Substitutions in a minibinder against a YiaA/YiaB family inner membrane protein

The target was a YiaA/YiaB family inner membrane protein from Ottowia sp.

Target sequence: MQNLIRRDSKPWQLQVWASFGIAVTLCVTGLAYLPGQDLDRAFMVMGYLFCLTSAFVLSKFVRDGEAARADGRAADTPMFRWVVWGGFALAMALTAWGLLRMDVNPTYKVFLGVSWLYLITGAFTLAKLLRDRQEADLLEAQLRGRREARAGQD

Starting minibinder: DEAALELMKKEIKVGTNAIKAVIKHHKTGSEEAEKELLKAAIDILGLIPQHIRLQEKQDAEHDNN

Predicted structure:
Amino acid sequence: MQNLIRRDSKPWQLQVWASFGIAVTLCVTGLAYLPGQDLDRAFMVMGYLFCLTSAFVLSKFVRDGEAARADGRAADTPMFRWVVWGGFALAMALTAWGLLRMDVNPTYKVFLGVSWLYLITGAFTLAKLLRDRQEADLLEAQLRGRREARAGQD
Amino acid sequence: DEAALELMKKEIKVGTNAIKAVIKHHKTGSEEAEKELLKAAIDILGLIPQHIRLQEKQDAEHDNN
């Protein structure tokens, strides 16, 4: 055990934030210039937001499950597992269906789909980064407290 | 760390070109603008596996230290 505290480098943190920002910008641009009916645009906006929200919830659920198993606690209830995974699957399916059914230029569809996948990838990476930072910060605070307590005994 | 900065620079370049391609496609609707939009989509698609591989490399390096 050489290093018990995992902390991502500052360039990686910057890259993750930049990736997410670029993905959001691409998606907003793609949906803002989406030709056709306003109803299609509204559906895709809601679909992207639903997918994004579900991705963050799913990322938290996976991290909480890993922490529970590491601590020897029981996993979350089966109902909560079904709701989290089912919600994400539904969001992805509805968004994919909406994208495929639109009557727009096929090249524009490809752009929207790829940008959407890039957004979801960035969301998962960002969620992981933020949670890893919180864990590292808590461990550093615990170690600092132990050193201060030990130094006080001197 | 050098790899993360390289990917970030590439992502910014691809993102900027993609935005320009979307706007050009909206304004002109030309076949040239459509080709540029397709190229931008392909470039974004290529970024996804590069991002995932870099994250896996970063995680593997932390696990091995």
């Amino acid at each position: 055990m050489q290093n018990l505290i995992r902390r991502d480098s500052k360039p990686w943190q910057l890259q993750v934030w930049a990736s997410f920002g670029i993905a959001v910008t691409l998606c907003v641009t793609g949906l803002a210039y989406l030709p056709g009916q306003d109803l299609d645009r509204a559906f895709m906006v809601m679909g992207y937001l639903f997918c994004l929200t579900s991705a963050f919830v799913l990322s938290k659920f996976v991290r909480d499950g890993e922490a529970a198993r590491a601590d020897g606690r029981a996993a979350d209830t089966p109902m909560f597992r079904w709701v989290v995974w089912g919600g994400f699957a539904l969001a992805m399916a509805l968004t994919a269906w909406g994208l495929l059914r639109m009557d727009v230029n096929p090249t524009y569809k490809v752009f929207l789909g790829v940008s959407w996948l890039y957004l979801i990838t960035g969301a998962f990476t960002l969620a992981k980064l933020l949670r890893d930072r919180q864990e590292a910060d808590l461990l550093e605070a615990q170690l600092r407290g132990r050193r201060e307590a030990r130094a006080g005994q001197d | 760390d050098e790899a993360a900065l390289e990917l970030m620079k590439k992502e910014i370049k691809v993102g900027t070109n993609a935005i320009k391609a979307v706007i050009k496609h909206h304004k002109t609707g030309s076949e040239e603008a459509e080709k540029e939009l397709l190229k931008a989509a392909i470039d974004i698609l290529g970024l996804i596996p590069q991002h995932i591989r870099l994250q896996e490399k970063q995680d593997a390096e932390h696990d091995n230290n």

All structures and binding effects described here were computed, and none was measured.

Trial 1. V22E, E34I and D59M reduced predicted binding relative to the starting design, which remained the template, the best design so far. Binder V22 had rested against target T29, Y33 and F111, E34 had hydrogen-bonded to target N105 and T107, and D59 had formed a salt bridge with target K128. The variant could not be placed reliably, so its contacts were unknown. A carboxylate among aromatic rings was one plausible cost.

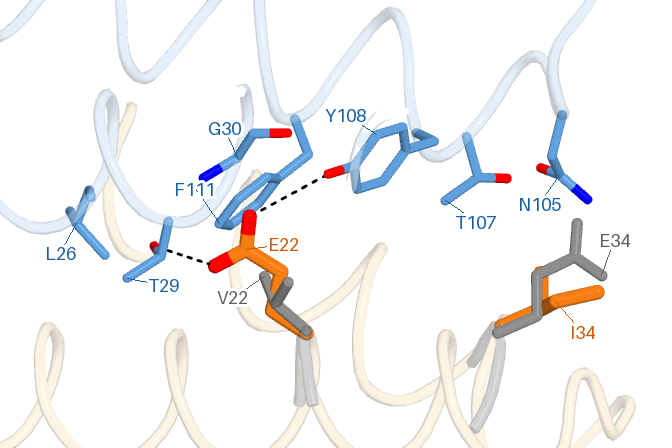
V22E and E34I with target T29, N105, T107 and F111, showing old side chains in gray, new ones in orange and target residues in blue. Dashes in these pictures mark polar contacts in a single prediction; the description keeps to bonds found in a majority of the models.

Trial 2. The predicted effect of L38T, I48F and H51T was negative, and the template stood. Binder H51 had hydrogen-bonded to target Q15 and T125, whereas threonine, perhaps too short, found no stable partner. Binder T38 only grazed target T107, and A41 lost target V110. Since F48 kept the isoleucine's contacts with target L117 and Y118, the smaller side chains were the likelier causes.

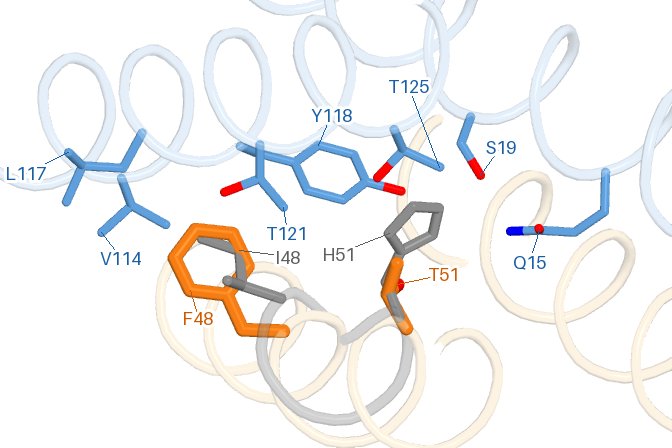
I48F and H51T with target Q15, L117, Y118 and T125.

Trial 3. D1M, E11D and I44V were predicted to diminish binding and were discarded. Binder D11 retained hydrogen bonds to target Q15 and Y118 but no longer reached S19. Binder V44, a carbon shorter than isoleucine, lost target F111, which may have loosened the hydrophobic packing. Binder position 1 remained peripheral, while H51 parted from target T125 and H62 from target R6.

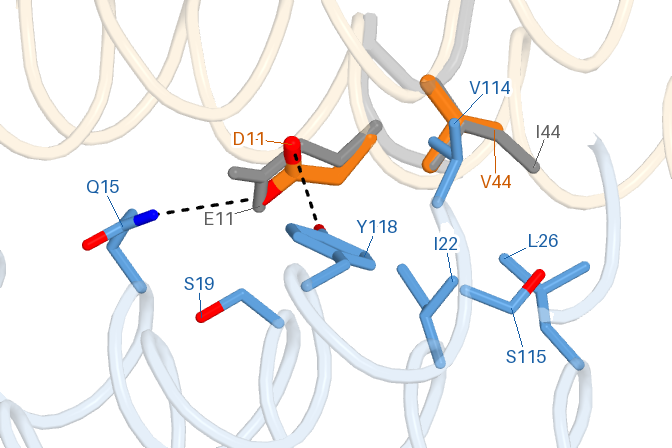
I44V and E11D with target Q15, S19, L26, V114 and Y118.

Trial 4. With L7I, E34Q and D59E, predicted binding was reduced, leaving the template in place. Binder Q34 still hydrogen-bonded to target T107 but not to N105, possibly because an amide is a weaker acceptor than a carboxylate. Binder I7 made less contact with target Q15, and A18 lost target F111, although E59 preserved the salt bridge to target K128.

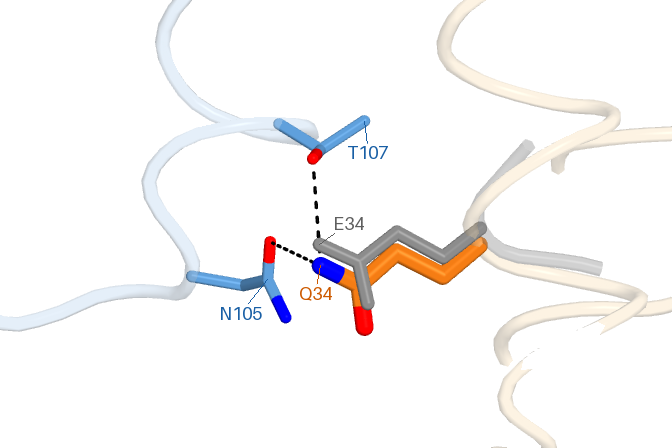
E34Q with target N105 and T107.

Trial 5. A4S, I19L and L54F left predicted binding essentially unchanged and were not adopted. Binder S4 lost target W12 and F54 only brushed it, whereas L19 settled more closely against target T25 and T29. Binder Q55 gained hydrogen bonds to target W12 and Q15, but A18 lost target F111 and V22 lost target Y33. Gains and losses may have cancelled.

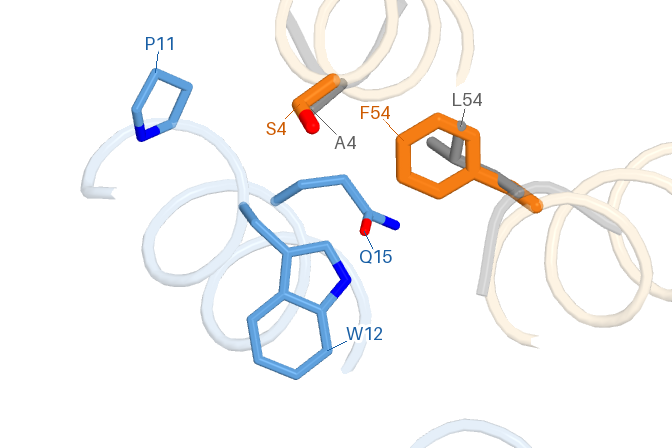
A4S and L54F with target P11, W12 and Q15.

Trial 6. D1V, L5F and E11I had a strongly negative predicted effect and were rejected. No dependable binding arrangement emerged. Binder D1 had been marginal and L5 had lain against target P11, while E11 had hydrogen-bonded to target Q15, S19 and Y118. Isoleucine cannot serve those polar groups, which suggested a cause without excluding the other substitutions.

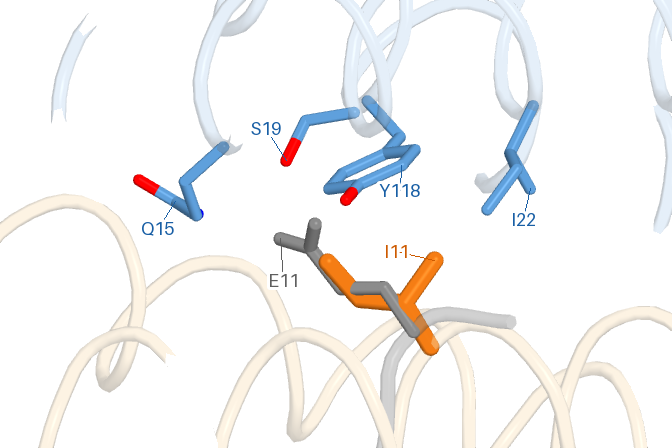
E11I with target Q15, S19, I22 and Y118.

Trial 7. I19V alone made no appreciable difference to predicted binding, so the isoleucine stayed. Both binder side chains made only glancing contact with target T25, L26 and T29, and the missing carbon evidently had contributed little.

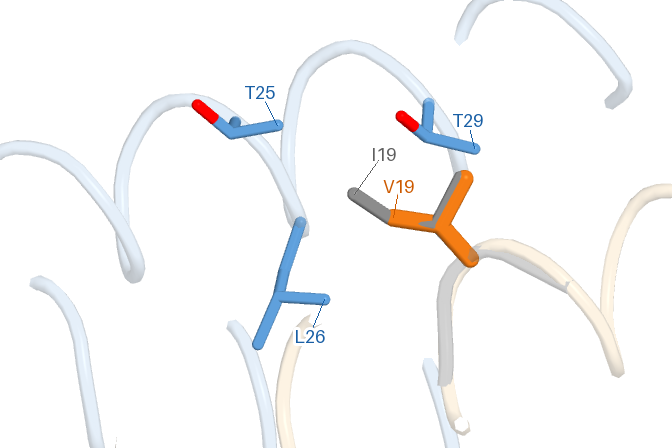
I19V with target T25, L26 and T29.

Trial 8. D1G, E11D and H25Y improved predicted binding and gave a new template. Binder H25 had merely skirted target N105 and Y108, but the longer tyrosine hydrogen-bonded to N105 and packed against Y108. Binder D11 bonded to target Q15 and Y118, G1 stayed peripheral, and H51 exchanged target T125 for Y118. Because E11D had also featured in the unfavorable trial 3, the tyrosine or glycine was the more probable source of the gain.

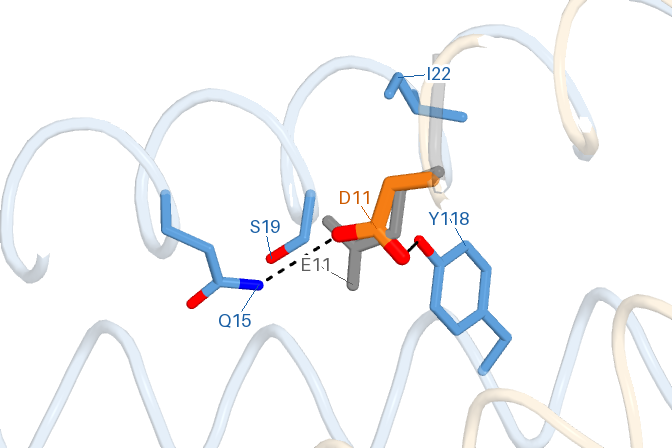
E11D with target Q15, S19, I22 and Y118.

Trial 9. Predicted binding fell sharply with A18M, L38P and N65S, and none was kept. The complex could not be modelled with confidence. Binder A18 had fitted against target F111, L38 against T107 and N65 against R6. Proline probably disrupted the binder's second helix, and methionine may have been too large for the space beside the target's phenylalanine.

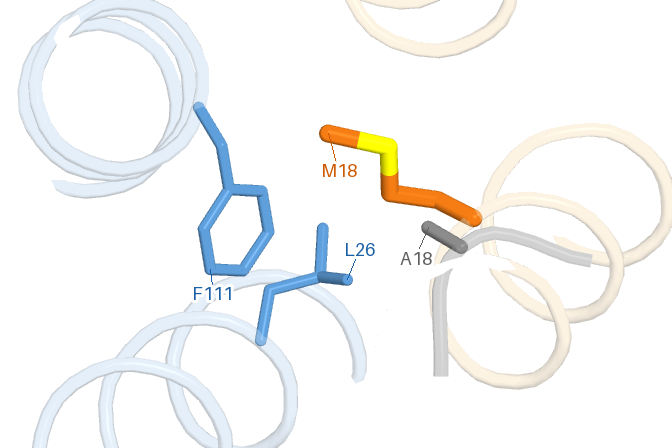
A18M with target L26 and F111.

Trial 10. Q58H by itself was predicted to boost binding and entered the template. Like the glutamine, binder H58 packed against target W12, but it added a hydrogen bond to target D8. An imidazole can lie against an aromatic ring while donating to a carboxylate, which probably suited this site. Elsewhere, binder A4 gained target Q15 and I12 gained target I22, while D11 lost its bond to target Q15.

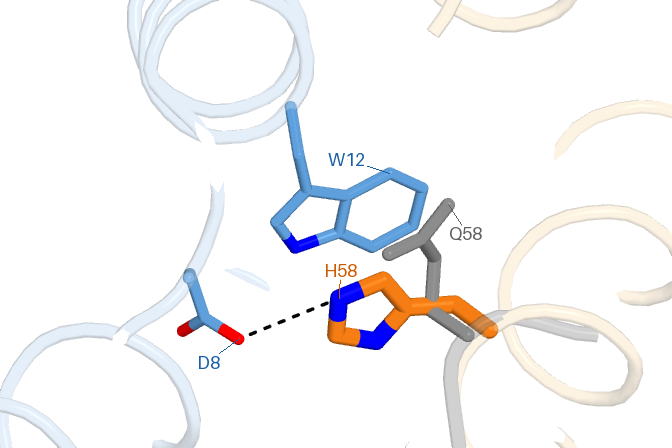
Q58H with target D8 and W12.

Trial 11. Under Q55L, predicted binding was about the same, and the template was retained. Binder L55 preserved the contact with target W12 and also reached K128, while I19 slipped away from target L26. A polar side chain was apparently unnecessary here, but a hydrophobic one offered no advantage.

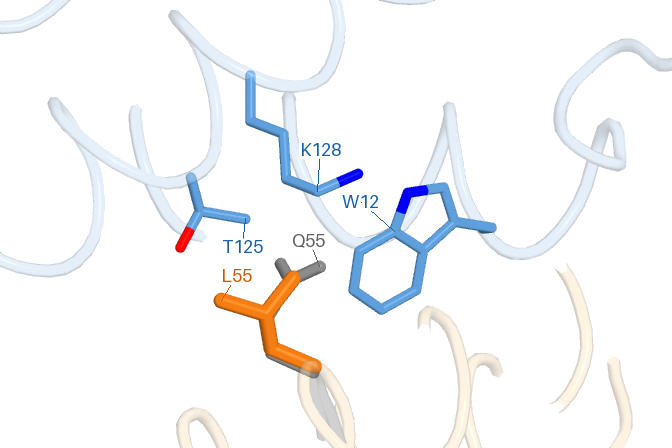
Q55L with target W12, T125 and K128.

Trial 12. The predicted effect of L38F was neutral, and it was not carried forward. Phenylalanine lay against target T107 as the leucine had, and binder I19 again lost target L26. The larger ring seemed to be tolerated without finding another partner.

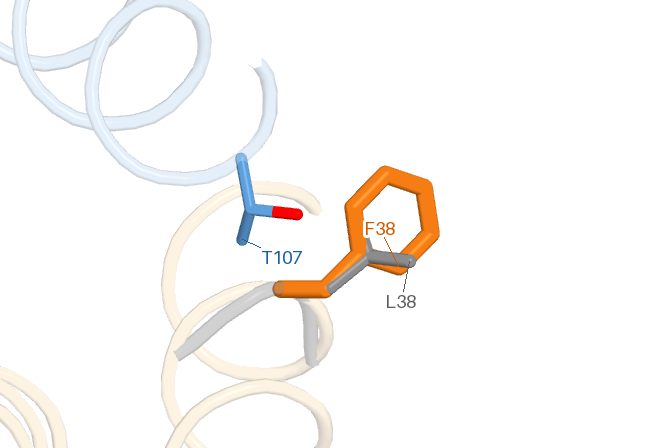
L38F with target T107.

Trial 13. L5M, L7E and L38F together diminished predicted binding and were dropped. Binder M5 kept target P11, E7 moved closer to target Q15, and F38 stayed on target T107. Binder D11 and H51 gained hydrogen bonds, but A18 lost target F111 and I19 lost target L26. L38F had been neutral alone, pointing to the other substitutions, although the contacts gave no clear explanation.

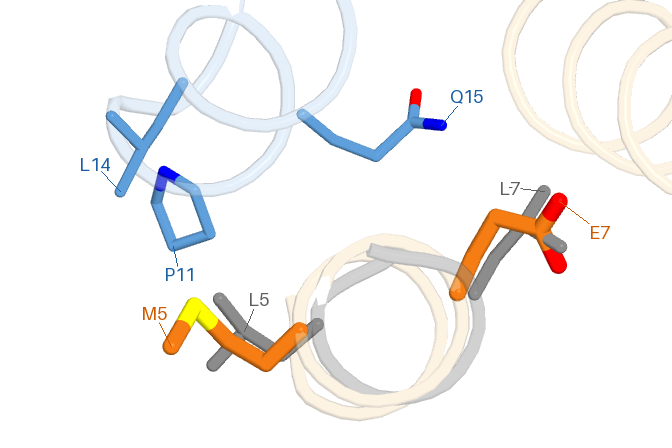
L5M and L7E with target P11, L14 and Q15.

Trial 14. G1Q alone greatly reduced predicted binding, so the glycine remained. Either binder residue made only slight contact with target P11, and the accompanying separation of binder I19 from target L26 had also occurred in neutral trials. The contacts did not account for so large an effect.

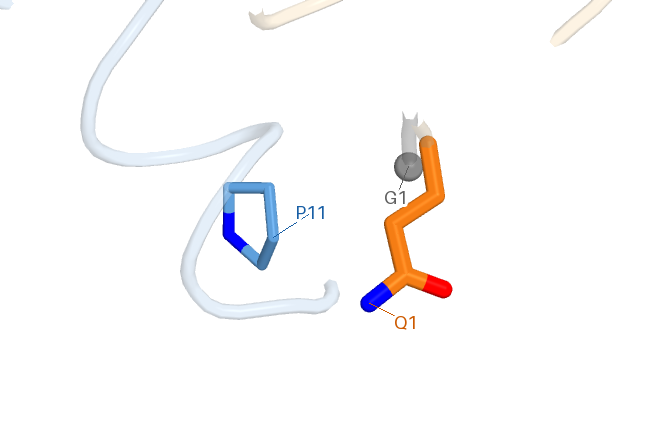
G1Q with target P11.

Trial 15. A4R, D11N and I48T were predicted to diminish binding severely and were set aside. Binder N11 hydrogen-bonded to target S19 but lost the aspartate's bond to Y118. Binder T48 left target L117 and Y118 for T121, and the long R4 only grazed target W12 and Q15, where alanine had fitted closely. Several other binder contacts lapsed, including that of I12 with target I22. Losing both polar and hydrophobic support around the target's Y118 may have been especially costly.

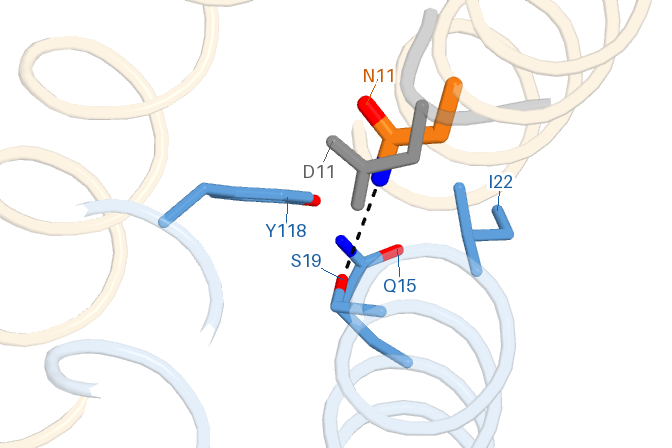
D11N with target Q15, S19, I22 and Y118.

Trial 16. Predicted binding was effectively unchanged by L5F, and the template kept its leucine. Binder F5 held no persistent contact with the target, implying that the leucine's packing on target P11 was dispensable. This also made L5F a less likely cause of the decline in trial 6.

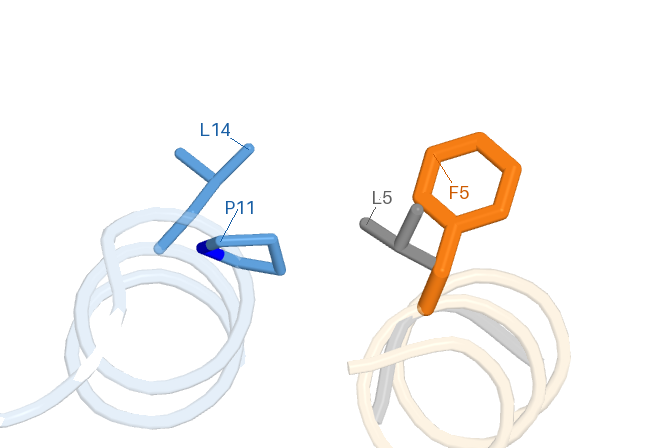
L5F with target P11 and L14.

Trial 17. L45G, D59M and H62Q had a positive predicted effect and became part of the template. Binder H62 had packed against target R6, whereas Q62 hydrogen-bonded to target D8, K128 and D132. An amide both donates and accepts, which suits such mixed charges. Binder M59 replaced the salt bridge to target K128 with packing, and G45 gave up most contact with target V114. The glutamine's bonds plausibly outweighed these losses, though no substitution was tested separately.

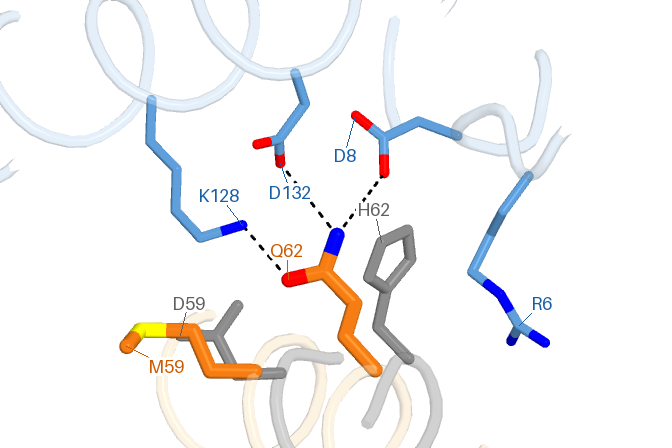
H62Q and D59M with target R6, D8, K128 and D132.

Trial 18. L5D, V22F and E34Y markedly reduced predicted binding, and the template was left as it was. Binder F22 extended to target G30 and Y108, but its neighbors lost contacts: A18 with target F111, I23 with Y33, and L37 with Y108. The ring may have crowded them out. Binder Y34 lacked the glutamate's hydrogen bonds to target N105 and T107, and D5 scarcely met target P11. New hydrogen bonds from binder D11 and H26 did not compensate.

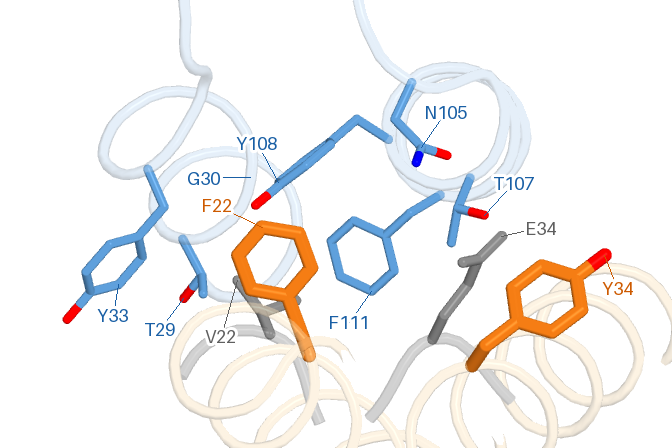
V22F and E34Y with target T29, Y33, N105, T107, Y108 and F111.

The best design came from trial 17 and carried D1G, E11D, H25Y, L45G, Q58H, D59M and H62Q. Its predicted binding was much improved over the start, and its interface was modelled with confidence.

Final minibinder: GEAALELMKKDIKVGTNAIKAVIKYHKTGSEEAEKELLKAAIDIGGLIPQHIRLQEKHMAEQDNN

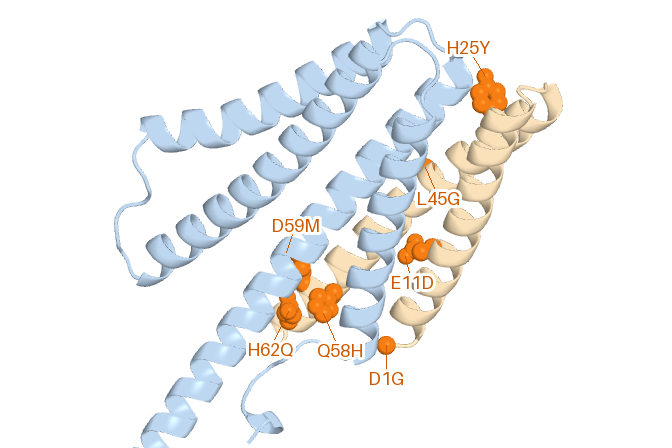
The final complex, with the target in pale blue, the binder in pale orange and side chains that differ from the start as orange spheres.

For this target, the predictions favored a closely fitted hydrophobic surface supported by polar contacts. Binder A18, V22, L37, A41 and I44 surrounded target F111, while I44, L47 and I48 covered target Y118. Small or medium nonpolar side chains appeared to suit these sites. Designs with greater bulk at binder position 18 or 22, charge at 22, or a smaller residue at 44 or 48 fared worse, always alongside other substitutions.

The favored polar residues on the binder were a carboxylate at 11 for target Y118, glutamate at 34 and tyrosine at 25 around target N105, and histidine at 51 for target Q15. Histidine at binder position 58 engaged target D8 and W12, and glutamine at 62 linked target D8, K128 and D132. Of the gains, only Q58H was isolated, and the best design did without the salt bridge from binder position 59.

Binder positions 5, 19, 38 and 55 each tolerated a hydrophobic replacement without predicted benefit. The predictions argued against removing the carboxylate at binder position 11 or 34, placing proline in the second helix, or exchanging the first glycine for glutamine, despite its minimal contact with the target.